# Fitting a nanobody to a helix and its neighbouring loop

How do you cover a greasy patch when charged side chains surround it? That was the problem posed by this site on a YCII-related domain-containing protein from Micrococcaceae. A helix offered methionines and alanines among lysines and acids, and the adjoining loop mixed aliphatic side chains with an aspartate.

The target sequence was: MTAGDDPFGTTRQGRPVKKFMVLYTSPKPAEEALAEASPEAAEAGMKMWMDWAAKAGDGIVDLGTPLGGTKVLDGSSIADAEATLGGYSIIQADDLDAAVALMKGHPHFMSGEGATIQIHETLDIPGM

The starting nanobody was: EVQLVESGGGLVKPGGSLRLSCAASGFDEGPPLMAWFRQAPGKEREFVSAILQNGKRLYADSVKGRFTISRDNAKNSLYLQMNSLRAEDTAVYYCAAFQRDPHGKRYIYWGQGTLVTVSS

This is the structural model for those sequences.
């Protein structure tokens, strides 16, 4: 492979891409789901996530982690909050439609009823 | 900094065997999750096998019983013993590592791949 033929990175050098915050939501908190999963279910989930990661390739900037303990601060108070955000990833793609395409068939949709994926385009900071 | 270099690919007849190696360097923490993936011509990259951080081994259904993944932590090397090879196993095989950087980000590092051709 020559320096310019890397299928996962350098062949895309110089091409503009956008970054997206991906949020995985579920009615069940991630900590509870992880604690309840059988070893077999955890392994199956891991395989499905690895398959997705292979397909997404260099579109993955940060695979992310499950999210747990949640606090809400509003400037005057601190409260515990429902942990409906169960995980995150950061991906890159040419546009929002391409980002959606990367997430089609994502294993999170199979983790239970009510599972959703939100894809948020990151924006440039003006003047920077 | 992180580098993964595969070797051991080649041409083999159906029913034959190959052993792939992946030399890993640049990891700061203990052994990461490491895996083999493959991409056949005209197809998407797919999962083949992984070793989890706790040493548990995972295999895609299509290779279970024929391929064996192993790791030598002293040499920072990952291996894939491929037996009973079939034409369908023809692909470029990639080593991958899933590593957390010091800031907590989880990266996937890919090797450059090694070609395995199973043909008469």
């Amino acid at each position: 492979m020559t320096a310019g033929d890397d299928p996962f990175g350098t062949t895309r050098q110089g091409r503009p891409v956008k970054k997206f915050m991906v949020l995985y939501t579920s009615p069940k908190p991630a900590e509870e789901a992880l604690a309840e999963a059988s070893p077999e279910a955890a392994e199956a989930g891991m395989k499905m996530w690895m398959d997705w990661a292979a397909k997404a390739g260099d579109g993955i900037v940060d695979l992310g982690t499950p999210l747990g303990g949640t606090k809400v601060l509003d400037g005057s108070s601190i409260a515990d909050a429902e942990a409906t955000l169960g995980g995150y990833s950061i991906i890159q793609a040419d546009d929002l439609d391409a980002a959606v395409a990367l997430m089609k068939g994502h294993p999170h949709f199979m983790s239970g009823e009510g599972a959703t994926i939100q894809i948020h385009e990151t924006l440039d900071i003006p003047g920077m | 900094e992180v580098q993964l270099v595969e070797s051991g690919g080649g041409l083999v007849k159906p029913g034959g065997s190959l052993r792939l190696s992946c030399a890993a360097s640049g990891f700061d923490e203990g052994p990461p999750l490491m895996a083999w993936f493959r991409q056949a011509p005209g197809k998407e990259r797919e999962f083949v096998s992984a070793i989890l951080q706790n040493g548990k081994r995972l295999y895609a259904d299509s290779v279970k019983g024929r391929f064996t993944i192993s790791r030598d932590n002293a040499k920072n090397s990952l291996y894939l013993q491929m037996n009973s090879l079939r034409a369908e196993d023809t692909a470029v095989y990639y080593c991958a590592a899933f590593q957390r950087d010091p800031h907590g980000k989880r990266y996937i590092y890919w090797g450059q791949g090694t070609l395995v051709t199973v043909s008469s």

Nothing was tested at the bench: every structure and every change in binding was a model's prediction. Residues are numbered sequentially along each chain, not by an antibody scheme.

At the start, the binder's Leu33, Phe37, Phe47 and Ala50 gathered around target Met50. CDR2 lay along the same helix, while CDR3 followed the target loop. Each mutant was made from the best design so far, which I'll call the working design.

## Lys56→His

Lys56→His, in CDR2, left predicted affinity about the same. The lysine had formed a salt bridge with target Glu43, which histidine only grazed. A new bridge between binder Asp61 and target Lys47 may have compensated. The starting sequence remained the working design.

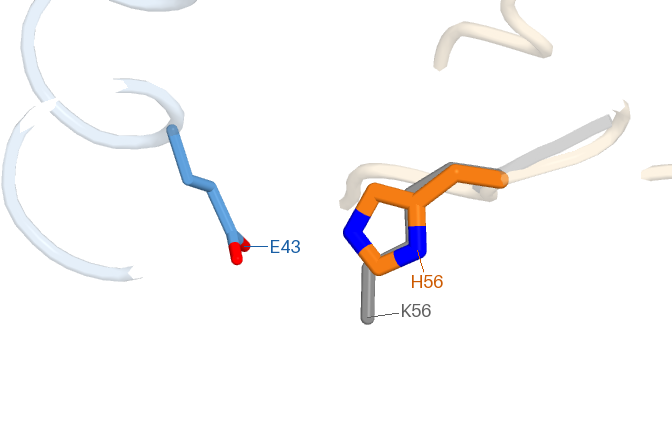
Lys56→His beside target Glu43, with the old side chain in gray, the new one in orange and the target in blue. Throughout, dashed lines are the polar contacts of just the one model drawn; only those that persist from model to model count as bonds in the text.

## Tyr59→Gln

Further along CDR2, Tyr59→Gln had a neutral predicted effect and was not kept. Both residues hydrogen-bonded to target Lys47 through their backbone, a contact that did not require the ring. Binder Lys64 no longer sat near that like-charged lysine, with no evident benefit.

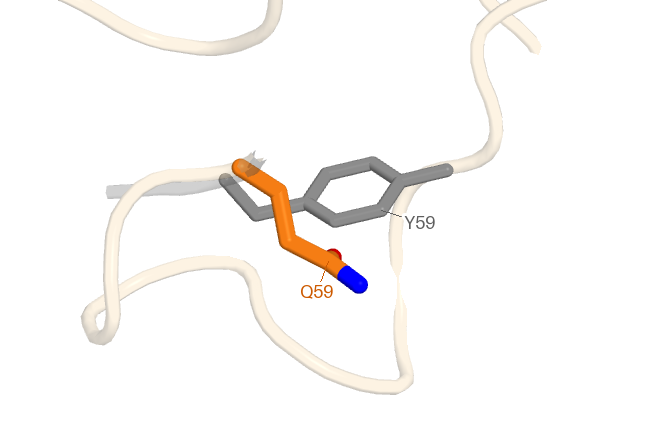
Tyr59→Gln, with no target residue near enough to be drawn.

## Leu58→Glu and Ile108→Arg

Together, Leu58→Glu and Ile108→Arg were predicted to weaken binding greatly, and both were discarded. Leu58 had rested against target Glu43, Met46 and Lys47, and Ile108, in CDR3, against target Ile60. The mutant could not be placed reliably. Burying charges at hydrophobic contacts was plausibly costly, but neither mutation could be singled out.

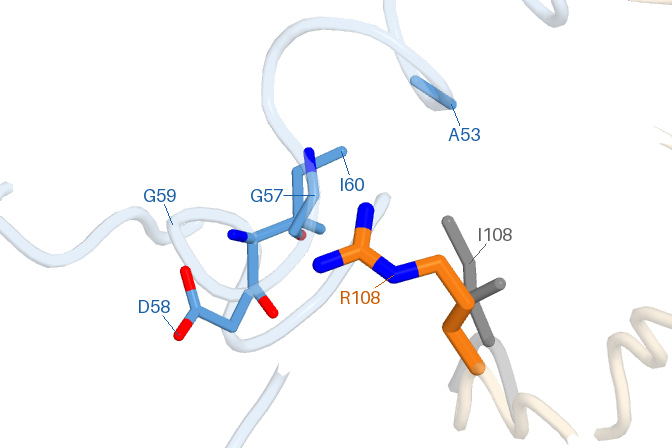
Ile108→Arg overlaid on the earlier design's pose, near target Ala53, Asp58 and Ile60.

## Leu58→Ile

With Leu58→Ile, the modelled interaction was about as strong as before. Isoleucine kept target Glu43 and Lys47 but lost Met46, while binder Phe47 gained contact with target Lys47. The packing seemed merely redistributed, and leucine stayed.

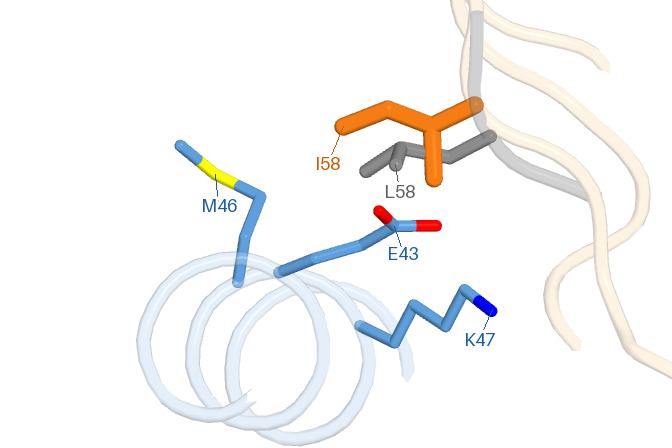
Leu58→Ile with target Glu43, Met46 and Lys47.

## Tyr59→Lys

Tyr59→Lys made no real difference to predicted binding. The backbone hydrogen bond to target Lys47 survived the added positive charge. Elsewhere, binder Glu44 formed a salt bridge with target Lys55, but the working design stayed as it was.

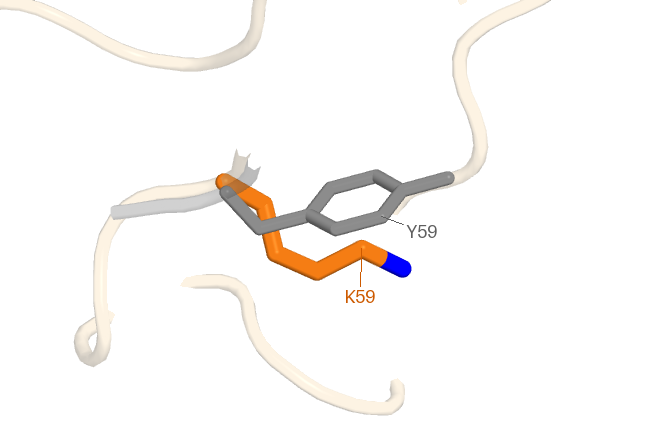
Tyr59→Lys, with no target residue within drawing range.

## Tyr59→Thr

The Tyr59→Thr mutant was predicted to bind about as tightly as the working design and was set aside. It also held target Lys47 through its backbone and gained the bridge from binder Glu44 to target Lys55. Side-chain size apparently mattered little here.

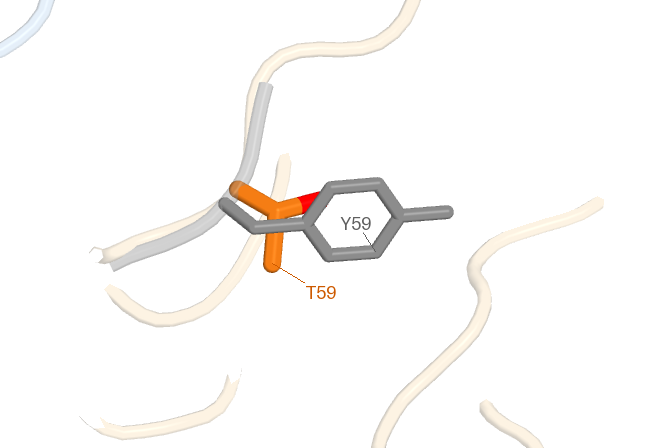
Tyr59→Thr, with no target residue close enough to appear.

## Gly30→Ser and Phe98→Ile

With Gly30→Ser and Phe98→Ile, predicted affinity increased, and both entered the working design. Position 30, in CDR1, had no stable target contact before or after. In CDR3, Phe98 had packed against target Leu63, whereas isoleucine only brushed that residue and Met50.

Elsewhere, binder Glu44 and Asp61 gained salt bridges to target Lys55 and Lys47, respectively. Binder Lys105 reached target Val61, and binder Leu58 lost target Lys47. Removing the ring may have let the interface settle differently, though the serine could also have contributed.

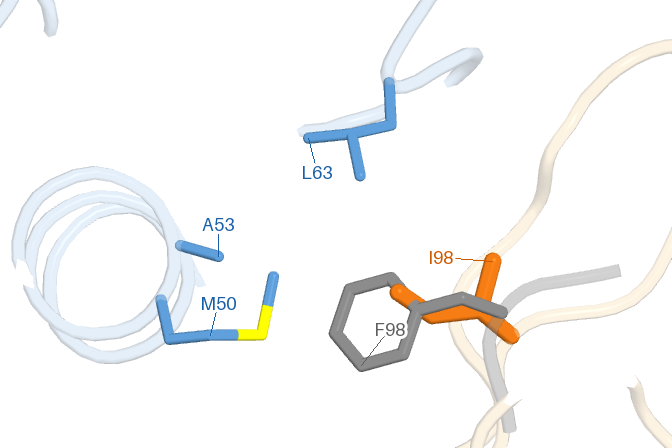
Phe98→Ile among target Met50, Ala53 and Leu63.

## Arg106→Tyr, Tyr107→Leu and Ile108→Tyr

The predicted effect of Arg106→Tyr, Tyr107→Leu and Ile108→Tyr was strongly negative, so none was retained. The backbone of Arg106 had hydrogen-bonded to target Asp62 and Leu63, while Tyr107 and Ile108 had touched target Val61 and Ile60. No dependable pose emerged. Rearranging bulky rings across this stretch of CDR3 may have spoiled its fit to the loop.

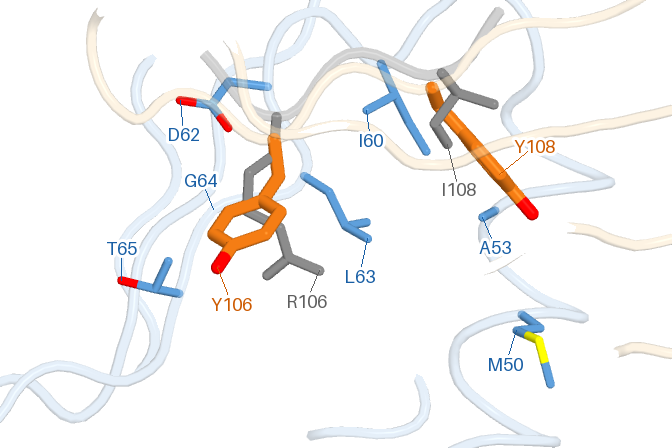
Arg106→Tyr and Ile108→Tyr near target Met50, Ala53, Ile60, Asp62 and Leu63.

## Leu58→Val and Arg106→Gln

The mutant carrying Leu58→Val and Arg106→Gln was predicted to bind more weakly and was dropped. Valine kept target Glu43 and Met46 and added Lys47. Glutamine preserved the backbone bonds and the packing against target Leu63. Binder Phe47 lost its packing against target Asp51, but the contacts offered no clear explanation.

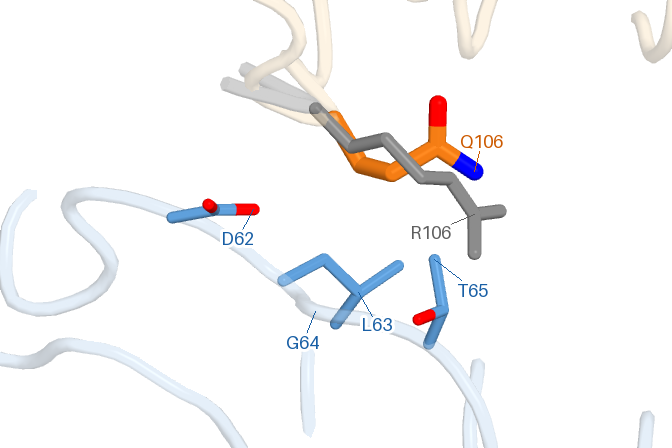
Arg106→Gln alongside target Asp62, Leu63, Gly64 and Thr65.

## Lys105→Leu

Lys105→Leu, in CDR3, was predicted to strengthen binding and was carried forward. The lysine had lain against target Val61 and Asp62, but also near the positive charge of target Lys19. Leucine kept only the Asp62 contact, and binder Glu44 lost its bridge to target Lys55. Relief of charge repulsion probably outweighed those losses: notice that an acidic neighbour did not guarantee a good home for lysine.

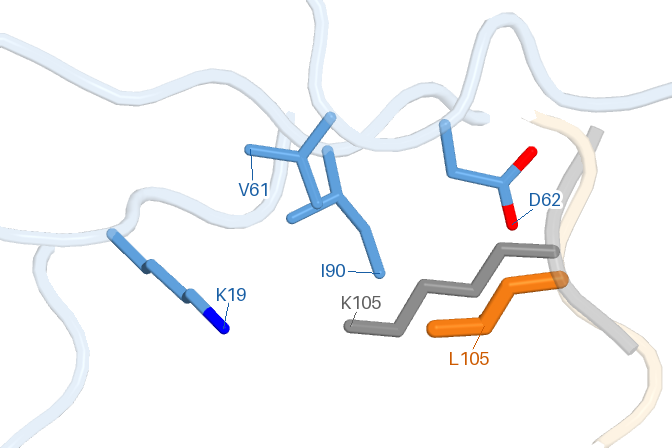
Lys105→Leu with target Lys19, Val61, Asp62 and Ile90.

## Arg106→Lys

After Arg106→Lys, the modelled interaction got weaker, so arginine stayed. The backbone bonds to target Asp62 and Leu63 persisted, but arginine's hydrogen bond to the backbone of target Gly64 gave way to packing against Thr65. Lysine perhaps retained the cost of a charge without that compensating bond, even though binder Glu44 regained its salt bridge.

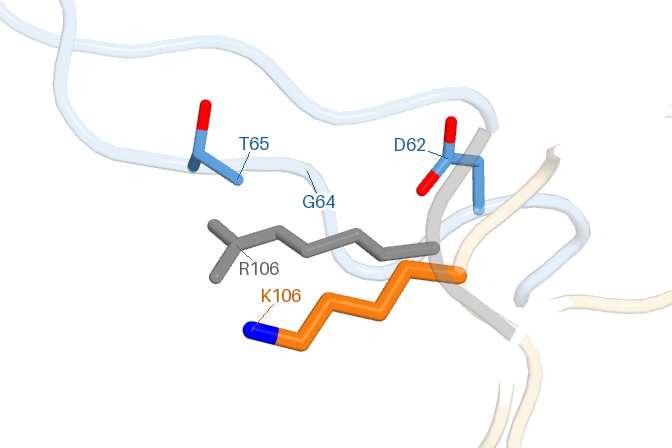
Arg106→Lys beside target Asp62, Gly64 and Thr65.

## Leu33→Ile, Leu58→Asp and Ile108→Thr

With Leu33→Ile, Leu58→Asp and Ile108→Thr, predicted affinity decreased sharply, and the working design stood. Leu33 had lightly touched target Met50, Leu58 had covered target Glu43 and Met46, and Ile108 had met target Ile60. The new pose was too uncertain to interpret. Aspartate beside Glu43 was a reasonable suspect, as was the loss of hydrophobic surface at 108.

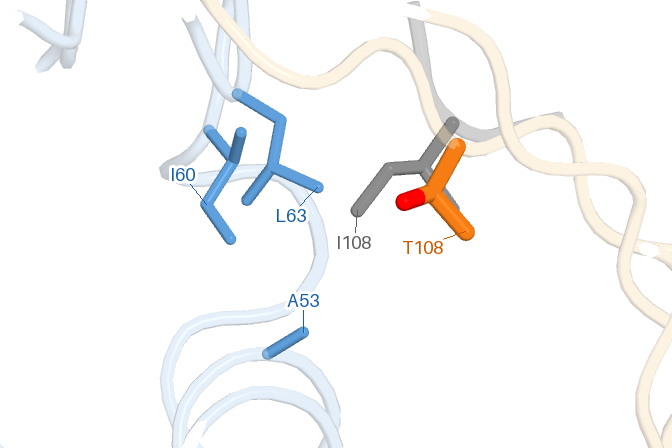
Ile108→Thr superimposed on the earlier design's pose, with target Ala53, Ile60 and Leu63.

## Tyr59→Phe

For Tyr59→Phe, predicted affinity held roughly level, and tyrosine remained. Removing the hydroxyl left the backbone bond to target Lys47 intact, consistent with a position that contributed mainly through its main chain.

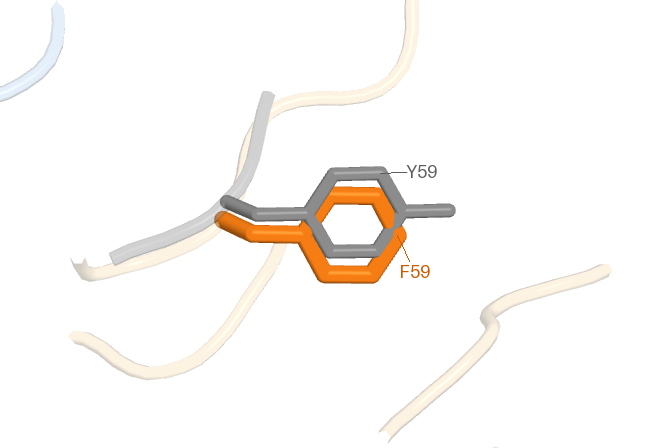
Tyr59→Phe, with no target residue near enough to show.

## Arg106→Leu

The Arg106→Leu mutant was predicted to bind more tightly and became the working design. Leucine gave up the hydrogen bond to target Gly64, kept the backbone bonds to Asp62 and Leu63, and packed against Leu63. Binder Glu44 regained its bridge to target Lys55, while binder Leu52 loosened from target Met46.

Lysine had also lost the Gly64 bond, so that bond alone could not explain both results. Leucine probably offered nonpolar packing with no charged group to strip of water.

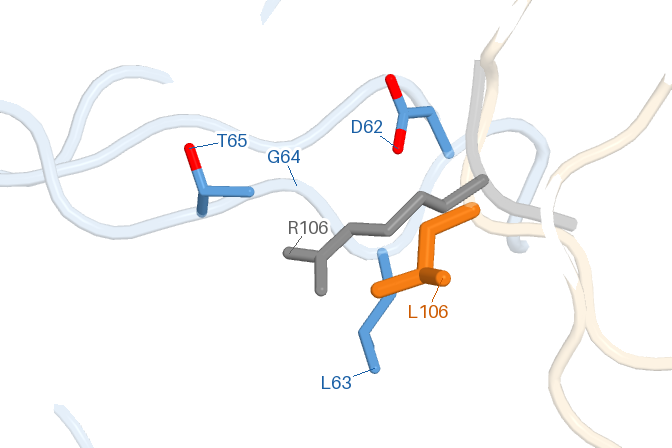
Arg106→Leu against target Asp62, Leu63, Gly64 and Thr65.

## Leu58→Ile in a new background

Leu58→Ile, now alongside the altered CDR3, left modelled binding essentially unchanged. This time isoleucine kept target Glu43 and Met46 and added Lys47. The extra contact brought no apparent advantage, and leucine was retained.

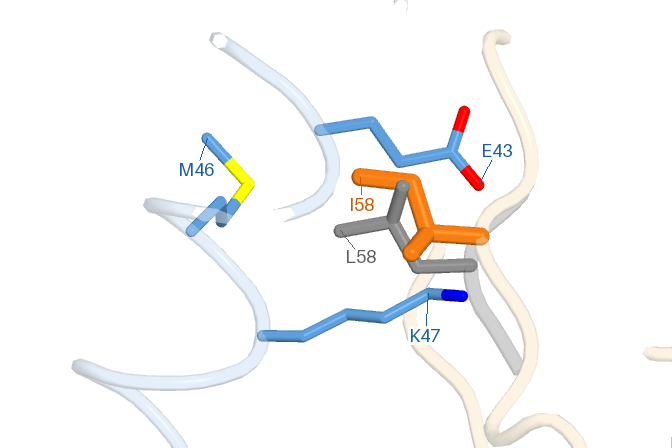
Leu58→Ile facing target Glu43, Met46 and Lys47.

## Leu52→Tyr, Tyr107→Lys and Ile108→Met

The predicted effect of Leu52→Tyr, Tyr107→Lys and Ile108→Met was positive, and all three were adopted. In CDR2, Tyr52 lay against target Met46, which leucine had scarcely reached. Lys107 maintained the packing against target Val61 and added a hydrogen bond to its backbone. Met108 contacted target Ala53 in place of Ile60.

Binder Ala50 also gained target Met50, while framework Glu44 and Arg45 lost contacts with target Lys55 and Ala54. Better coverage of the methionines and the new hydrogen bond could each have helped, but their contributions were not separated.

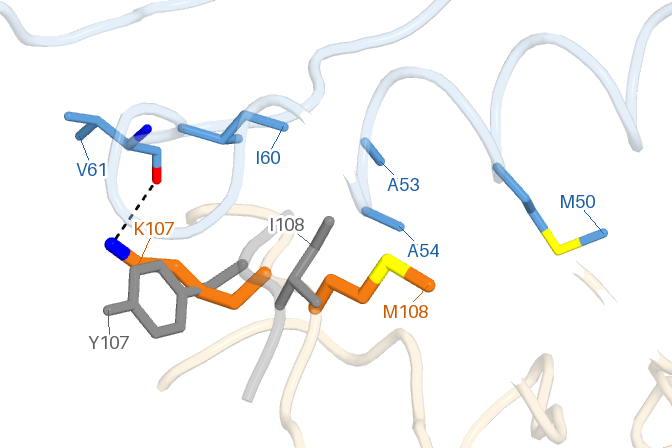
Tyr107→Lys and Ile108→Met with target Met50, Ala53, Ala54, Ile60 and Val61.

## Leu33→Gly, Tyr59→Glu and Leu106→Asp

Leu33→Gly, Tyr59→Glu and Leu106→Asp made the modelled interaction far weaker and were rejected. With no trustworthy pose, only the old contacts offered clues. Glycine removed a side chain from target Met50, and aspartate put a charge where leucine had met target Leu63. Either could have hurt. Position 59, bonded to target Lys47, had been tolerant, but an acid was never tried there alone.

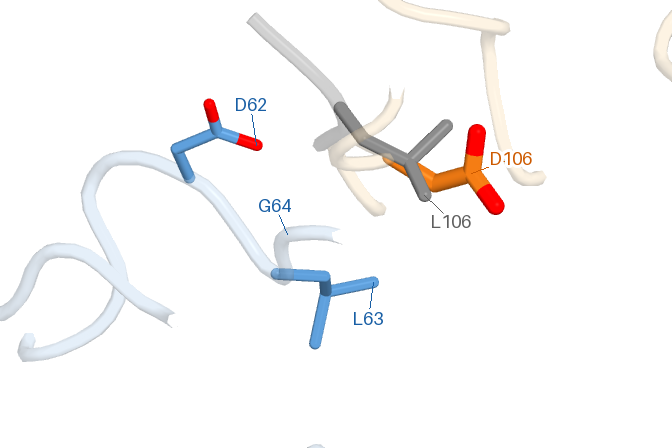
Leu106→Asp placed on the earlier design's pose, beside target Asp62, Leu63 and Gly64.

## Asp28→Thr, Leu105→Asn and Met108→Ile

Asp28→Thr, Leu105→Asn and Met108→Ile were together predicted to weaken binding and were not kept. Position 28, in CDR1, made no lasting target contact either way. Asn105 touched target Val61 as well as Asp62, and Ile108 touched target Leu63 as well as Ala53.

Despite further packing gains elsewhere, binder Lys107 lost its hydrogen bond and packing with target Val61, and binder Ala50 lost target Met50. Those losses, or the polarity of asparagine, may have outweighed the additions.

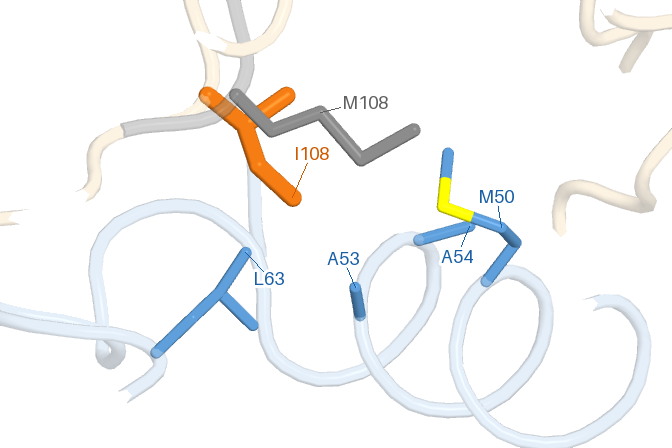
Met108→Ile among target Met50, Ala53, Ala54 and Leu63.

## What this target asks of a binder

The best design carried Gly30→Ser, Leu52→Tyr, Phe98→Ile, Lys105→Leu, Arg106→Leu, Tyr107→Lys and Ile108→Met. It was predicted to bind far more tightly than the starting nanobody, with a confidently modelled interface.

Its sequence was: EVQLVESGGGLVKPGGSLRLSCAASGFDESPPLMAWFRQAPGKEREFVSAIYQNGKRLYADSVKGRFTISRDNAKNSLYLQMNSLRAEDTAVYYCAAIQRDPHGLLKMYWGQGTLVTVSS

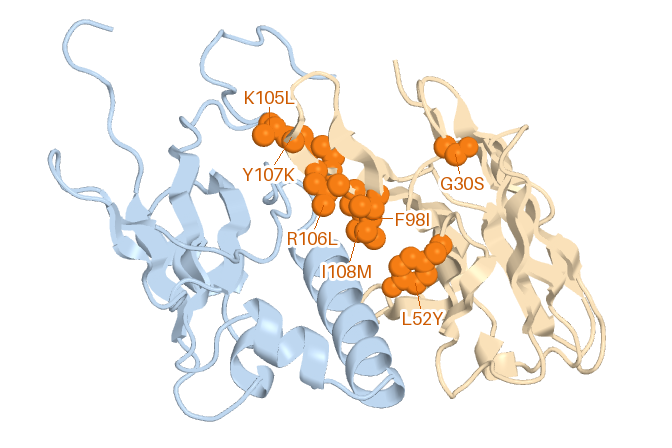
The whole final complex, with the target in pale blue, the binder in pale orange and side chains that differ from the start as orange spheres.

So what should you take away? Along the helix, the predictions favored a hydrophobic cover: binder Leu33, Phe37, Phe47 and Ala50 around target Met50, binder Tyr52 and Leu58 over target Met46, and binder Met108 and Trp110 against target Ala53 and Ala54. Leucine and isoleucine served about equally at 58. Position 59 held target Lys47 by its backbone and tolerated every single substitution tried.

Along the loop, they favored backbone hydrogen bonds from binder position 106 to target Asp62 and Leu63, with leucine in place of a positive charge at both 105 and 106. These leucines were the only gains traced to individual mutations. Tyr52, Met108, the aliphatic Ile98 beside target Leu63 and the hydrogen-bond donor Lys107 at target Val61 were supported only in combination.

The predictions argued against lysine at 105 or 106. Less directly, because the mutations came in groups, they also argued against acids at 58 or 106, glycine at 33, and arginine, threonine or tyrosine at 108. Overall, they favored keeping the backbone bonds in place and surrounding them with well-fitting nonpolar side chains.